# Mutations at the interface between a minibinder and a Photobacterium nuclease-related domain-containing protein

The target is a nuclease-related domain-containing protein from Photobacterium.

Target sequence, possibly one domain of the protein: MGIVVNNVTLSIDDSTTQIDHVLICTKGVFVIEIKHYSGWIYGDAKQKQWMQVFFKKRSQFQNPIHQNYKHIKAIQALFDFVSADKIKSFVVFTGDGEFKTSRSKDVVLLDGIKDWMNQHENHVLSLNRIQFCYGRLEYFVCLIVRKLINCICRFYLNDRKYNL

Starting minibinder sequence: QPPPPRTVTIFNDGGNNDVLLKQVVMIALYLVRQKMRRAGASTKEVRRTLKKIRKRAKKEGFLSDKDDDD

Backbone model:
Amino acid sequence: MGIVVNNVTLSIDDSTTQIDHVLICTKGVFVIEIKHYSGWIYGDAKQKQWMQVFFKKRSQFQNPIHQNYKHIKAIQALFDFVSADKIKSFVVFTGDGEFKTSRSKDVVLLDGIKDWMNQHENHVLSLNRIQFCYGRLEYFVCLIVRKLINCICRFYLNDRKYNL
Amino acid sequence: QPPPPRTVTIFNDGGNNDVLLKQVVMIALYLVRQKMRRAGASTKEVRRTLKKIRKRAKKEGFLSDKDDDD
């Protein structure tokens, strides 16, 4: 059993964050970031900006591990019954680019996904734990949607009283 | 403005890494499509890029010919 969740909005502290993709399976909870670049890619885990070189053109982009940091914290807060070491960032580069610097095990090209997945054991999360993750996610999403609907209904009713 | 649509997909992998690999590839295809469309790419450009990714994924054994029904 596994769950893919897209476009989840969560609160952390006084702000919100939108999480694009979460995979929940017996291997753990994975917060996924996808990049699509060609050419040569330079960056290490601690640099804020990584660099792409393509036909003499140099471009910078945000370190994708850093992009996931707030998402990981929001997911850890949501799934507080899951150990933090079972909630992992995963970055996949789908373009035909090459890494010219060393990178962490959690940053792969398309052809590295199989080896990355084989490094993770099954039975890290039980089926009951996965079901709790789904239930916790559905509960918080339903509360956000109900609050938004109530705010819209209250605004609409107030705006209509001059039309009677 | 309405909130962006939330989607939840439930799948049975039975502990099978090949099913998980397919899900990761499908996520990647979805994200690349969305990012290109937001950047103003044409439908033809998006289709060409996704076709290249699918071809590489099939070469690696992550997808089969059955998965080409987009």
């Amino acid at each position: 059993m596994g769950i893919v969740v897209n476009n989840v909005t969560l609160s952390i502290d006084d702000s919100t964050t939108q999480i694009d993709h979460v995979l929940i399976c017996t291997k753990g909870v994975f917060v996924i970031e996808i990049k699509h670049y060609s050419g040569w890619i330079y960056g290490d885990a601690k640099q804020k900006q990584w660099m792409q070189v393509f036909f003499k053109k140099r471009s910078q982009f945000q370190n994708p591990i850093h992009q996931n940091y707030k998402h990981i914290k929001a997911i850890q807060a949501l799934f507080d019954f899951v150990s933090a070491d079972k909630i992992k960032s995963f970055v996949v580069f789908t373009g035909d680019g090459e890494f010219k610097t060393s990178r962490s095990k959690d940053v792969v090209l398309l052809d590295g996904i199989k080896d990355w997945m084989n490094q993770h054991e099954n039975h890290v999360l039980s089926l009951n734990r996965i079901q709790f993750c789904y239930g916790r996610l559905e509960y918080f999403v339903c509360l956000i949607v109900r609050k938004l609907i109530n705010c819209i209904c209250r605004f609409y009713l107030n705006d209509r009283k001059y039309n009677l | 403005q309405p909130p962006p649509p939330r989607t939840v997909t439930i799948f049975n992998d039975g502990g099978n890494n090949d099913v998980l690999l397919k899900q990761v590839v499908m996520i990647a295809l979805y994200l690349v499509r969305q990012k290109m469309r937001r950047a103003g790419a044409s439908t033809k450009e998006v289709r060409r890029t996704l076709k290249k990714i699918r071809k590489r994924a099939k070469k690696e054994g992550f997808l089969s010919d059955k998965d080409d029904d987009d």

All structures and outcomes here are a model's predictions of the interface, and none is a laboratory measurement.

## The binder's N-terminal region and first helix

Round 1 makes the binder mutation P5E, and the model finds the variant about as likely to bind as the starting design. Proline and glutamate at this loop position form the same backbone hydrogen bond to target N7, which suggests that the side chain matters little. P5 stays.

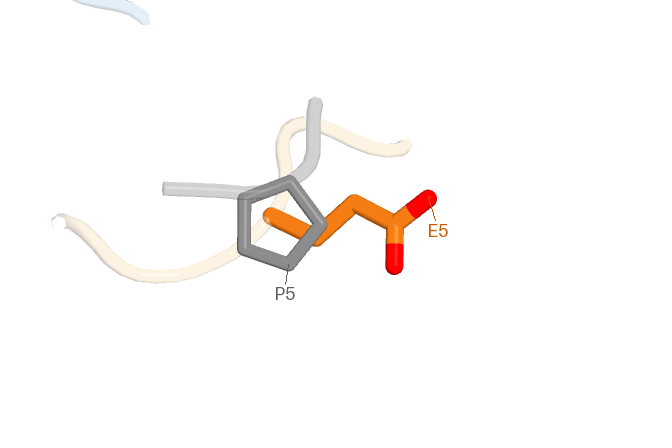
P5E, with the old side chain in gray and the new one in orange; target residues, blue in the close-ups, are too distant to be drawn here. Throughout, dashed lines are the polar contacts of just the one model drawn; the text counts only contacts that most of the models share.

In round 2, T7L also leaves the predicted likelihood of binding about the same and is not kept. This strand position still pairs with the backbone of target N6. Leucine rests against N6 where threonine made an additional hydrogen bond. Elsewhere, binder I10 reaches target M1, while binder P5 loses its bond to target N7.

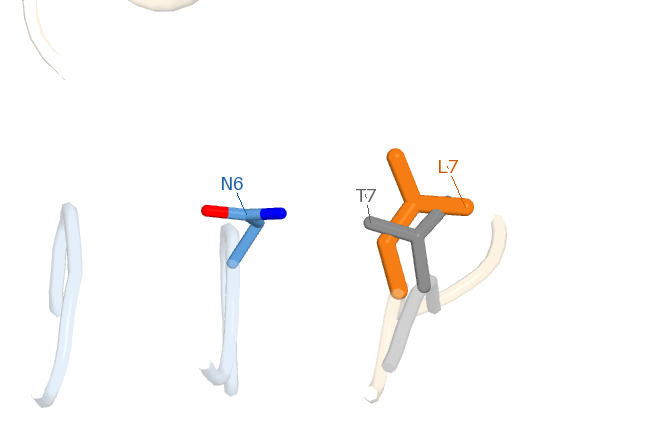
T7L beside target N6.

Round 3 introduces L21V, which is far more likely to bind, by the model, and becomes the best design so far. Valine, in the first helix, meets the same target residues as leucine: I113, K114 and M117. Around it, binder N17 gains contact with target M117, and salt bridges form from binder D18 to target K114 and from binder K35 to target D20. Binder I27 loses target I32, and binder Y30 and L31 lose target H21. The shorter side chain may let the helix settle differently against the target.

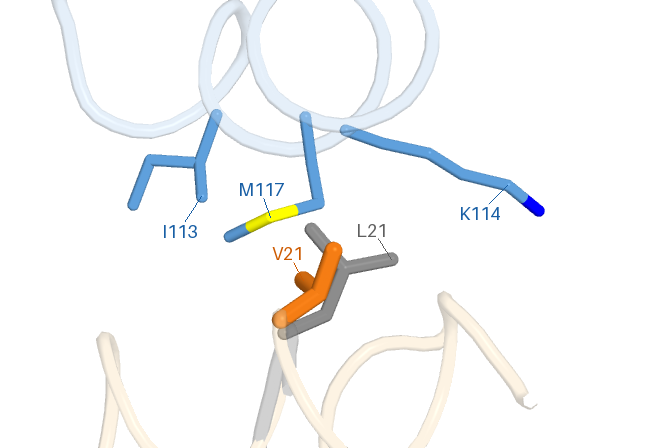
L21V with target I113, K114 and M117.

## The strand and its adjoining loop

With N12D, round 4 gives a design about as likely to bind, in the model's view, as L21V alone. Either side chain only grazes target M1 from this loop position, so the added charge probably has little to act on. N12 is retained.

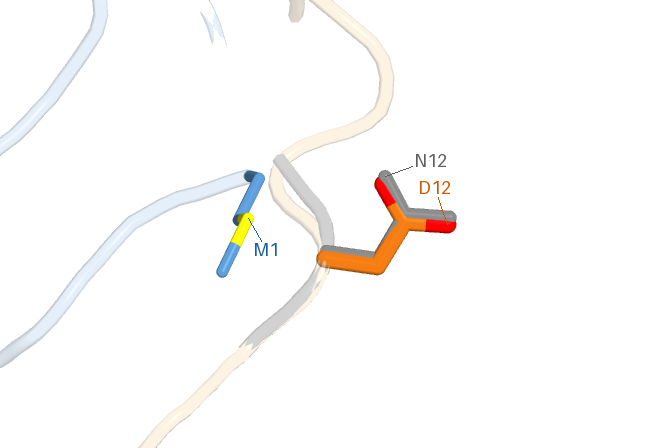
N12D near target M1.

Round 5 tests F11T, which the model judges less likely to bind, and it is dropped. The binder's phenylalanine lies against target G2, I3, V4 and L23. Threonine preserves the backbone hydrogen bond with G2 but gives up that packing, although binder I10 gains contact with target I3. Threonine seems too small to cover this nonpolar patch.

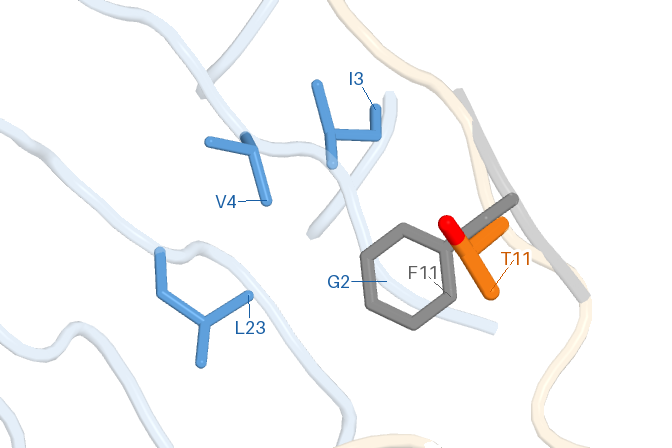
F11T with target G2, I3, V4 and L23.

F11S, in round 6, likewise lowers the modelled chance of binding and is set aside. Serine keeps only the backbone bond with target G2. Binder I10, D13 and Q23 pick up contacts with target I3, M1 and V4, respectively, while binder P4 and P5 lose target N7. The new contacts apparently cannot replace a large hydrophobic side chain.

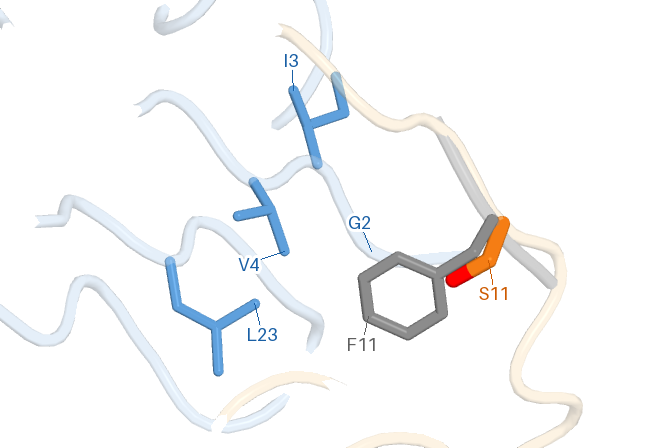
F11S with target G2, I3, V4 and L23.

In round 7, T9E makes no appreciable difference to the predicted likelihood of binding, so T9 stays. The strand remains hydrogen-bonded to the backbone of target V4, and binder I10 gains contact with target M1. Position 9 appears to contribute mainly through its backbone.

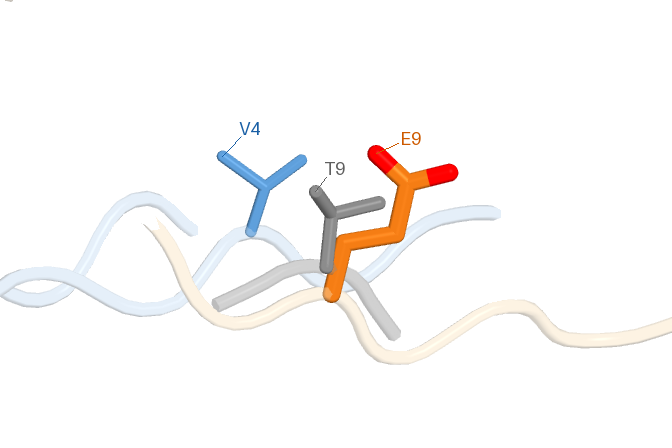
T9E beside target V4.

## The ends of the first helix and the preceding loop

Round 8 makes N17Q, which is less likely to bind, by the model, and is not carried forward. The binder's asparagine, early in the first helix, hydrogen-bonds to target K27 and N118 and touches M117. Glutamine keeps the N118 bond, rests against M117 and N118, and bonds to the backbone of target K114, but loses K27. Its extra methylene may put the amide out of position to link K27 and N118.

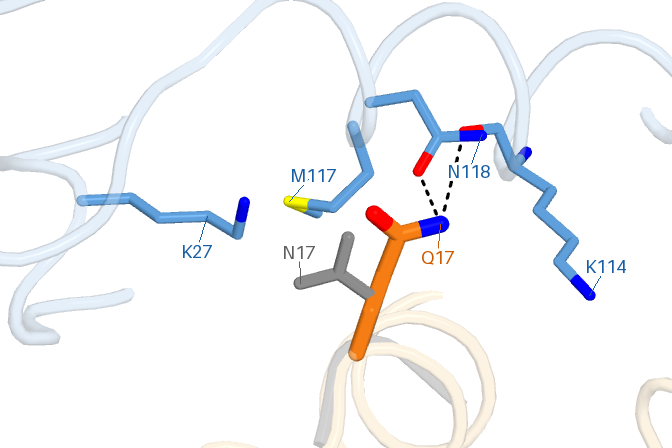
N17Q with target K27, K114, M117 and N118.

The model also finds binding less likely with K35A in round 9, so the lysine stays. Binder K35 forms salt bridges with target D20 and E33 and a hydrogen bond to the backbone of target I34. Alanine makes no stable contact, though binder V24 gains one with target F90. The lysine's interactions seem to outweigh any repulsion from the target's own K35 nearby.

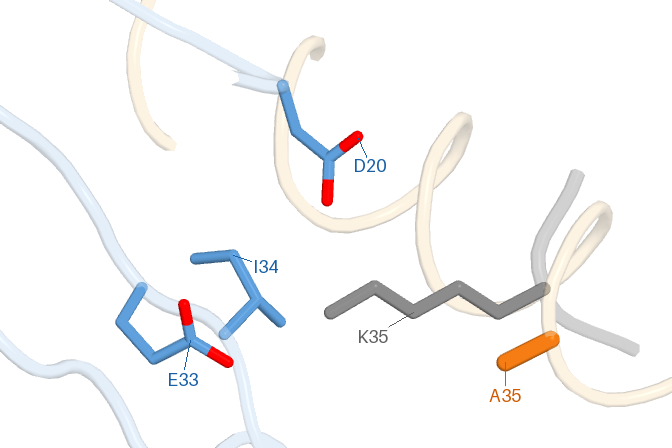
Binder K35A with target D20, E33 and I34.

Round 10 tests D13V, and the variant is far less likely to bind, according to the model. The aspartate in the binder's loop hydrogen-bonds to the backbone of target M1, whereas valine only leans against that residue. Binder L20 gains contact with target L23. The size of the drop suggests that the hydrogen bond anchors the loop, although a β-branched residue may also suit its shape poorly. D13 is kept.

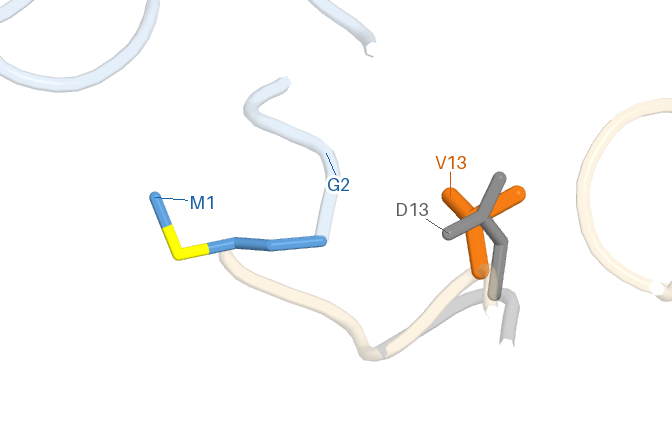
D13V with target M1 and G2.

## The helical faces and the strand beside them

In round 11, I27L leaves the modelled chance of binding essentially unchanged and is not adopted. Either isomer reaches from the first helix to target V4 and H21, so the site seems tolerant of branching. The salt bridge between binder R6 and target E138 disappears without evident cost.

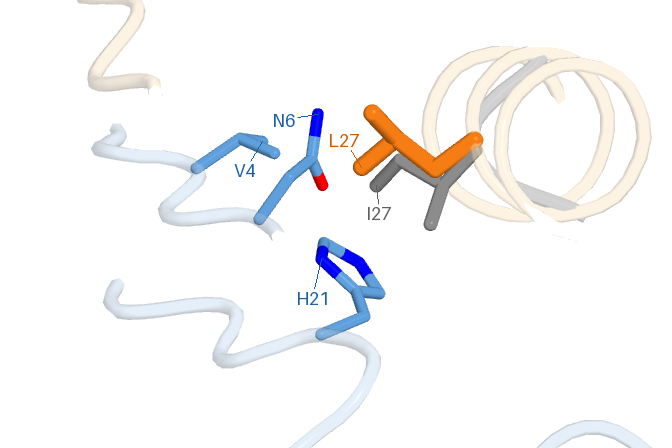
I27L with target V4, N6 and H21.

Round 12 places E60A in the second helix, giving a design that the model finds about equally likely to bind. Alanine removes a close approach to the like-charged target D111, but also the contact with it, while binder I53 gains target L110. These effects may cancel, or each may be small. E60 remains.

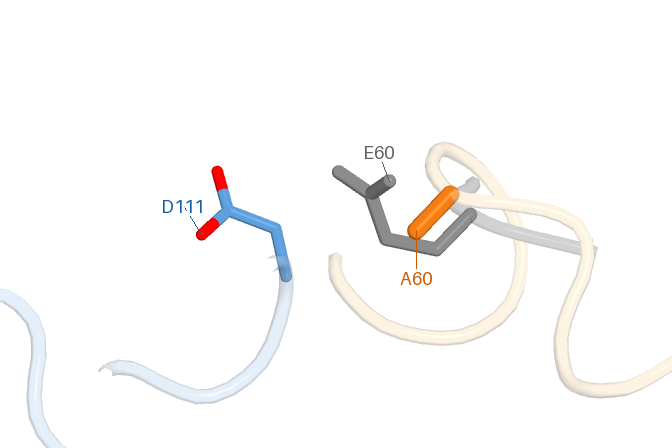
E60A near target D111.

V8K, in round 13, makes binding less likely in the prediction and is discarded. On the binder's strand, valine nestles against target V5 and Y134. Lysine touches and hydrogen-bonds to Y134 but loses V5, which suggests that a compact nonpolar side chain fits better than a long charged one.

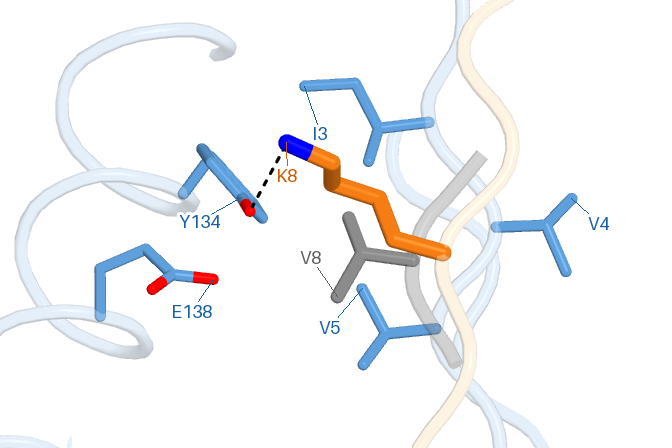
Binder V8K with target I3, V4, V5, Y134 and E138.

Round 14 introduces Y30N, which is more likely to bind, by the model, making L21V/Y30N the best design so far. In the L21V design, this first-helix tyrosine lies against target N6 and hydrogen-bonds to target N7; asparagine has no lasting target contact. Binder V24 gains target F90, and binder L31 trades target D20 for H21. Binder F11 loses target V4, and binder K35 loses its salt bridge to target D20. These contacts do not readily explain the gain.

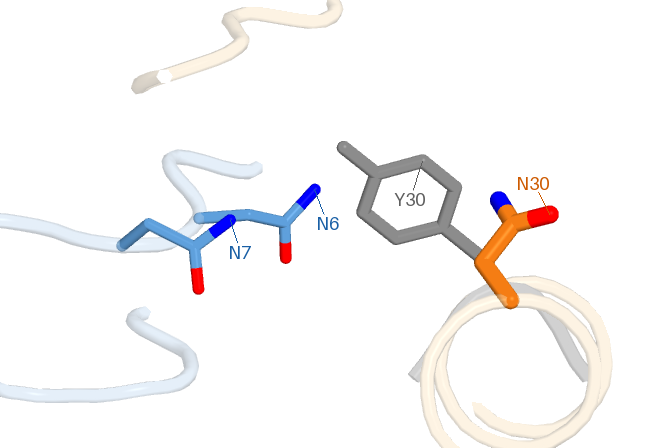
Y30N with target N6 and N7.

In round 15, N17M leaves the design far less likely to bind, as modelled, and N17 stays. Methionine lies along target K114, M117 and N118 but forms no hydrogen bond to K27 or N118. Binder F11 regains target V4. Together with the smaller drop for glutamine, which keeps the N118 bond, this implies that the position depends on well-placed polar groups.

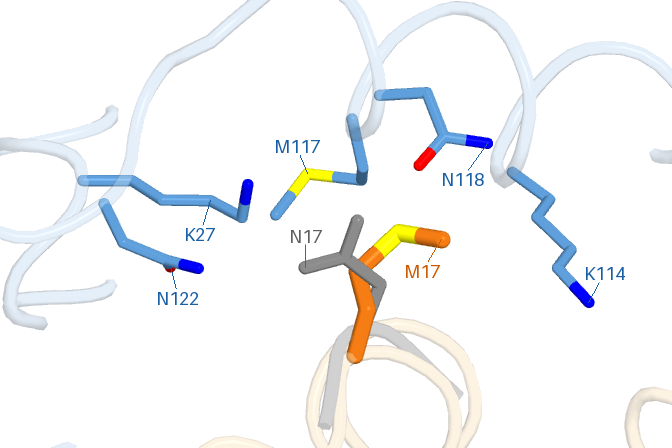
N17M with target K27, K114, M117, N118 and N122.

Round 16 tests F11V, which reduces the predicted likelihood of binding and is not kept. Valine retains the backbone bond and packing with target G2 but does not reach target I3 or L23. Binder L20 also loses target C25, while binder Q23 gains target V4, and binder L31 and K35 regain target D20. Hydrophobicity without sufficient reach appears inadequate at this strand position.

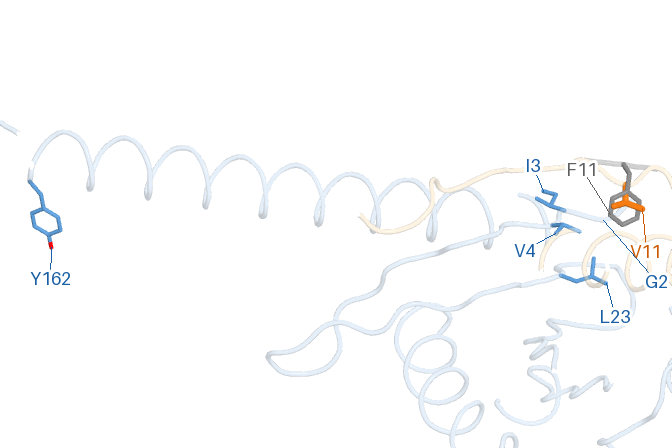
F11V with target G2, I3, V4, L23 and Y162.

With L31S in round 17, the model finds binding more likely, and L21V/Y30N/L31S becomes the best design so far. Serine keeps leucine's contacts from the first helix to target H21 and I34 and adds a hydrogen bond to H21. Binder Q34 now bonds to target N7, binder F11 recovers target V4, and the salt bridge from binder K35 to target D20 returns. A small hydroxyl-bearing residue plausibly suits the polar histidine and leaves room for these other interactions.

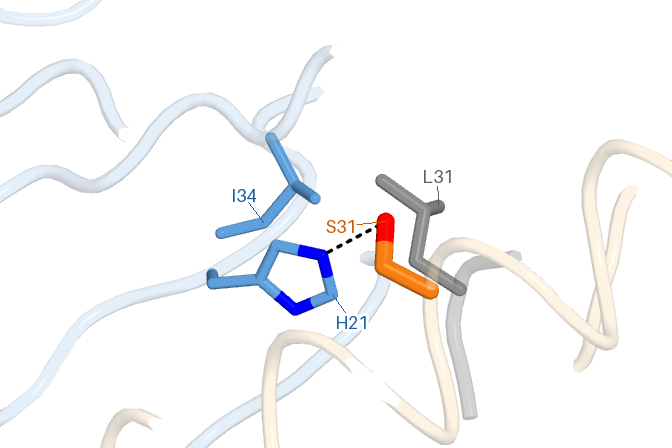
L31S with target H21 and I34.

Round 18 makes R56K, with no clear change in the modelled chance of binding, so R56 remains. From the second helix, arginine hydrogen-bonds to the backbones of target T94 and G95 and touches target L110. Lysine keeps G95 and L110 and exchanges the T94 bond for a salt bridge with target D96, apparently an even trade.

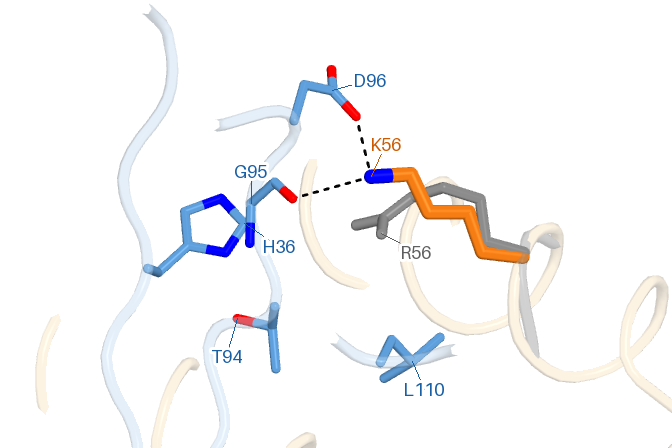
R56K with target H36, T94, G95, D96 and L110.

In round 19, F11L is about as likely to bind, by the model, as the best design so far, and is not adopted. Leucine keeps the backbone bond and sits against target G2 and V4, though not I3 or L23. Binder D13 adds packing with target M1 and a bond to the G2 backbone, binder Q23 gains target V4, and binder I27 loses target I34. Leucine seems large enough to stand in for the aromatic ring, perhaps helped by these adjustments.

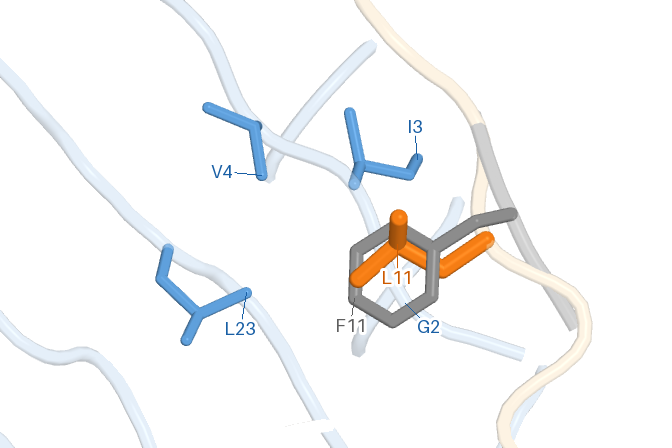
F11L with target G2, I3, V4 and L23.

## The whole interface

The best design overall is L21V/Y30N/L31S. The model finds it far more likely to bind than the starting design and is confident in its interface.

Final sequence: QPPPPRTVTIFNDGGNNDVLVKQVVMIALNSVRQKMRRAGASTKEVRRTLKKIRKRAKKEGFLSDKDDDD

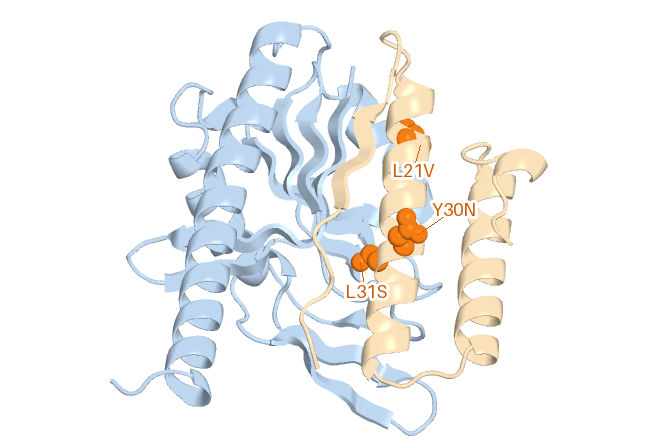
The final complex, with the target in pale blue, the binder in pale orange and the side chains that differ from the start as orange spheres.

The predictions favor a binder strand that pairs with the backbone of target G2, V4 and N6. It does best with a compact nonpolar residue at binder position 8 and a large hydrophobic one, phenylalanine or leucine, at 11. The favored polar anchors are binder D13 at the target M1 backbone, binder N17 between target K27 and N118, and binder K35 at target D20 and E33.

Along the binder's first helix, the model prefers smaller residues: valine at 21 against target I113, K114 and M117, asparagine over tyrosine at 30, and serine at 31 beside target H21. Binder positions 5, 7, 9, 12, 27, 56 and 60 tolerate the substitution tested at each. The predictions argue against lysine at 8, small side chains at 11, valine at 13, longer side chains at 17 and removal of the lysine at 35.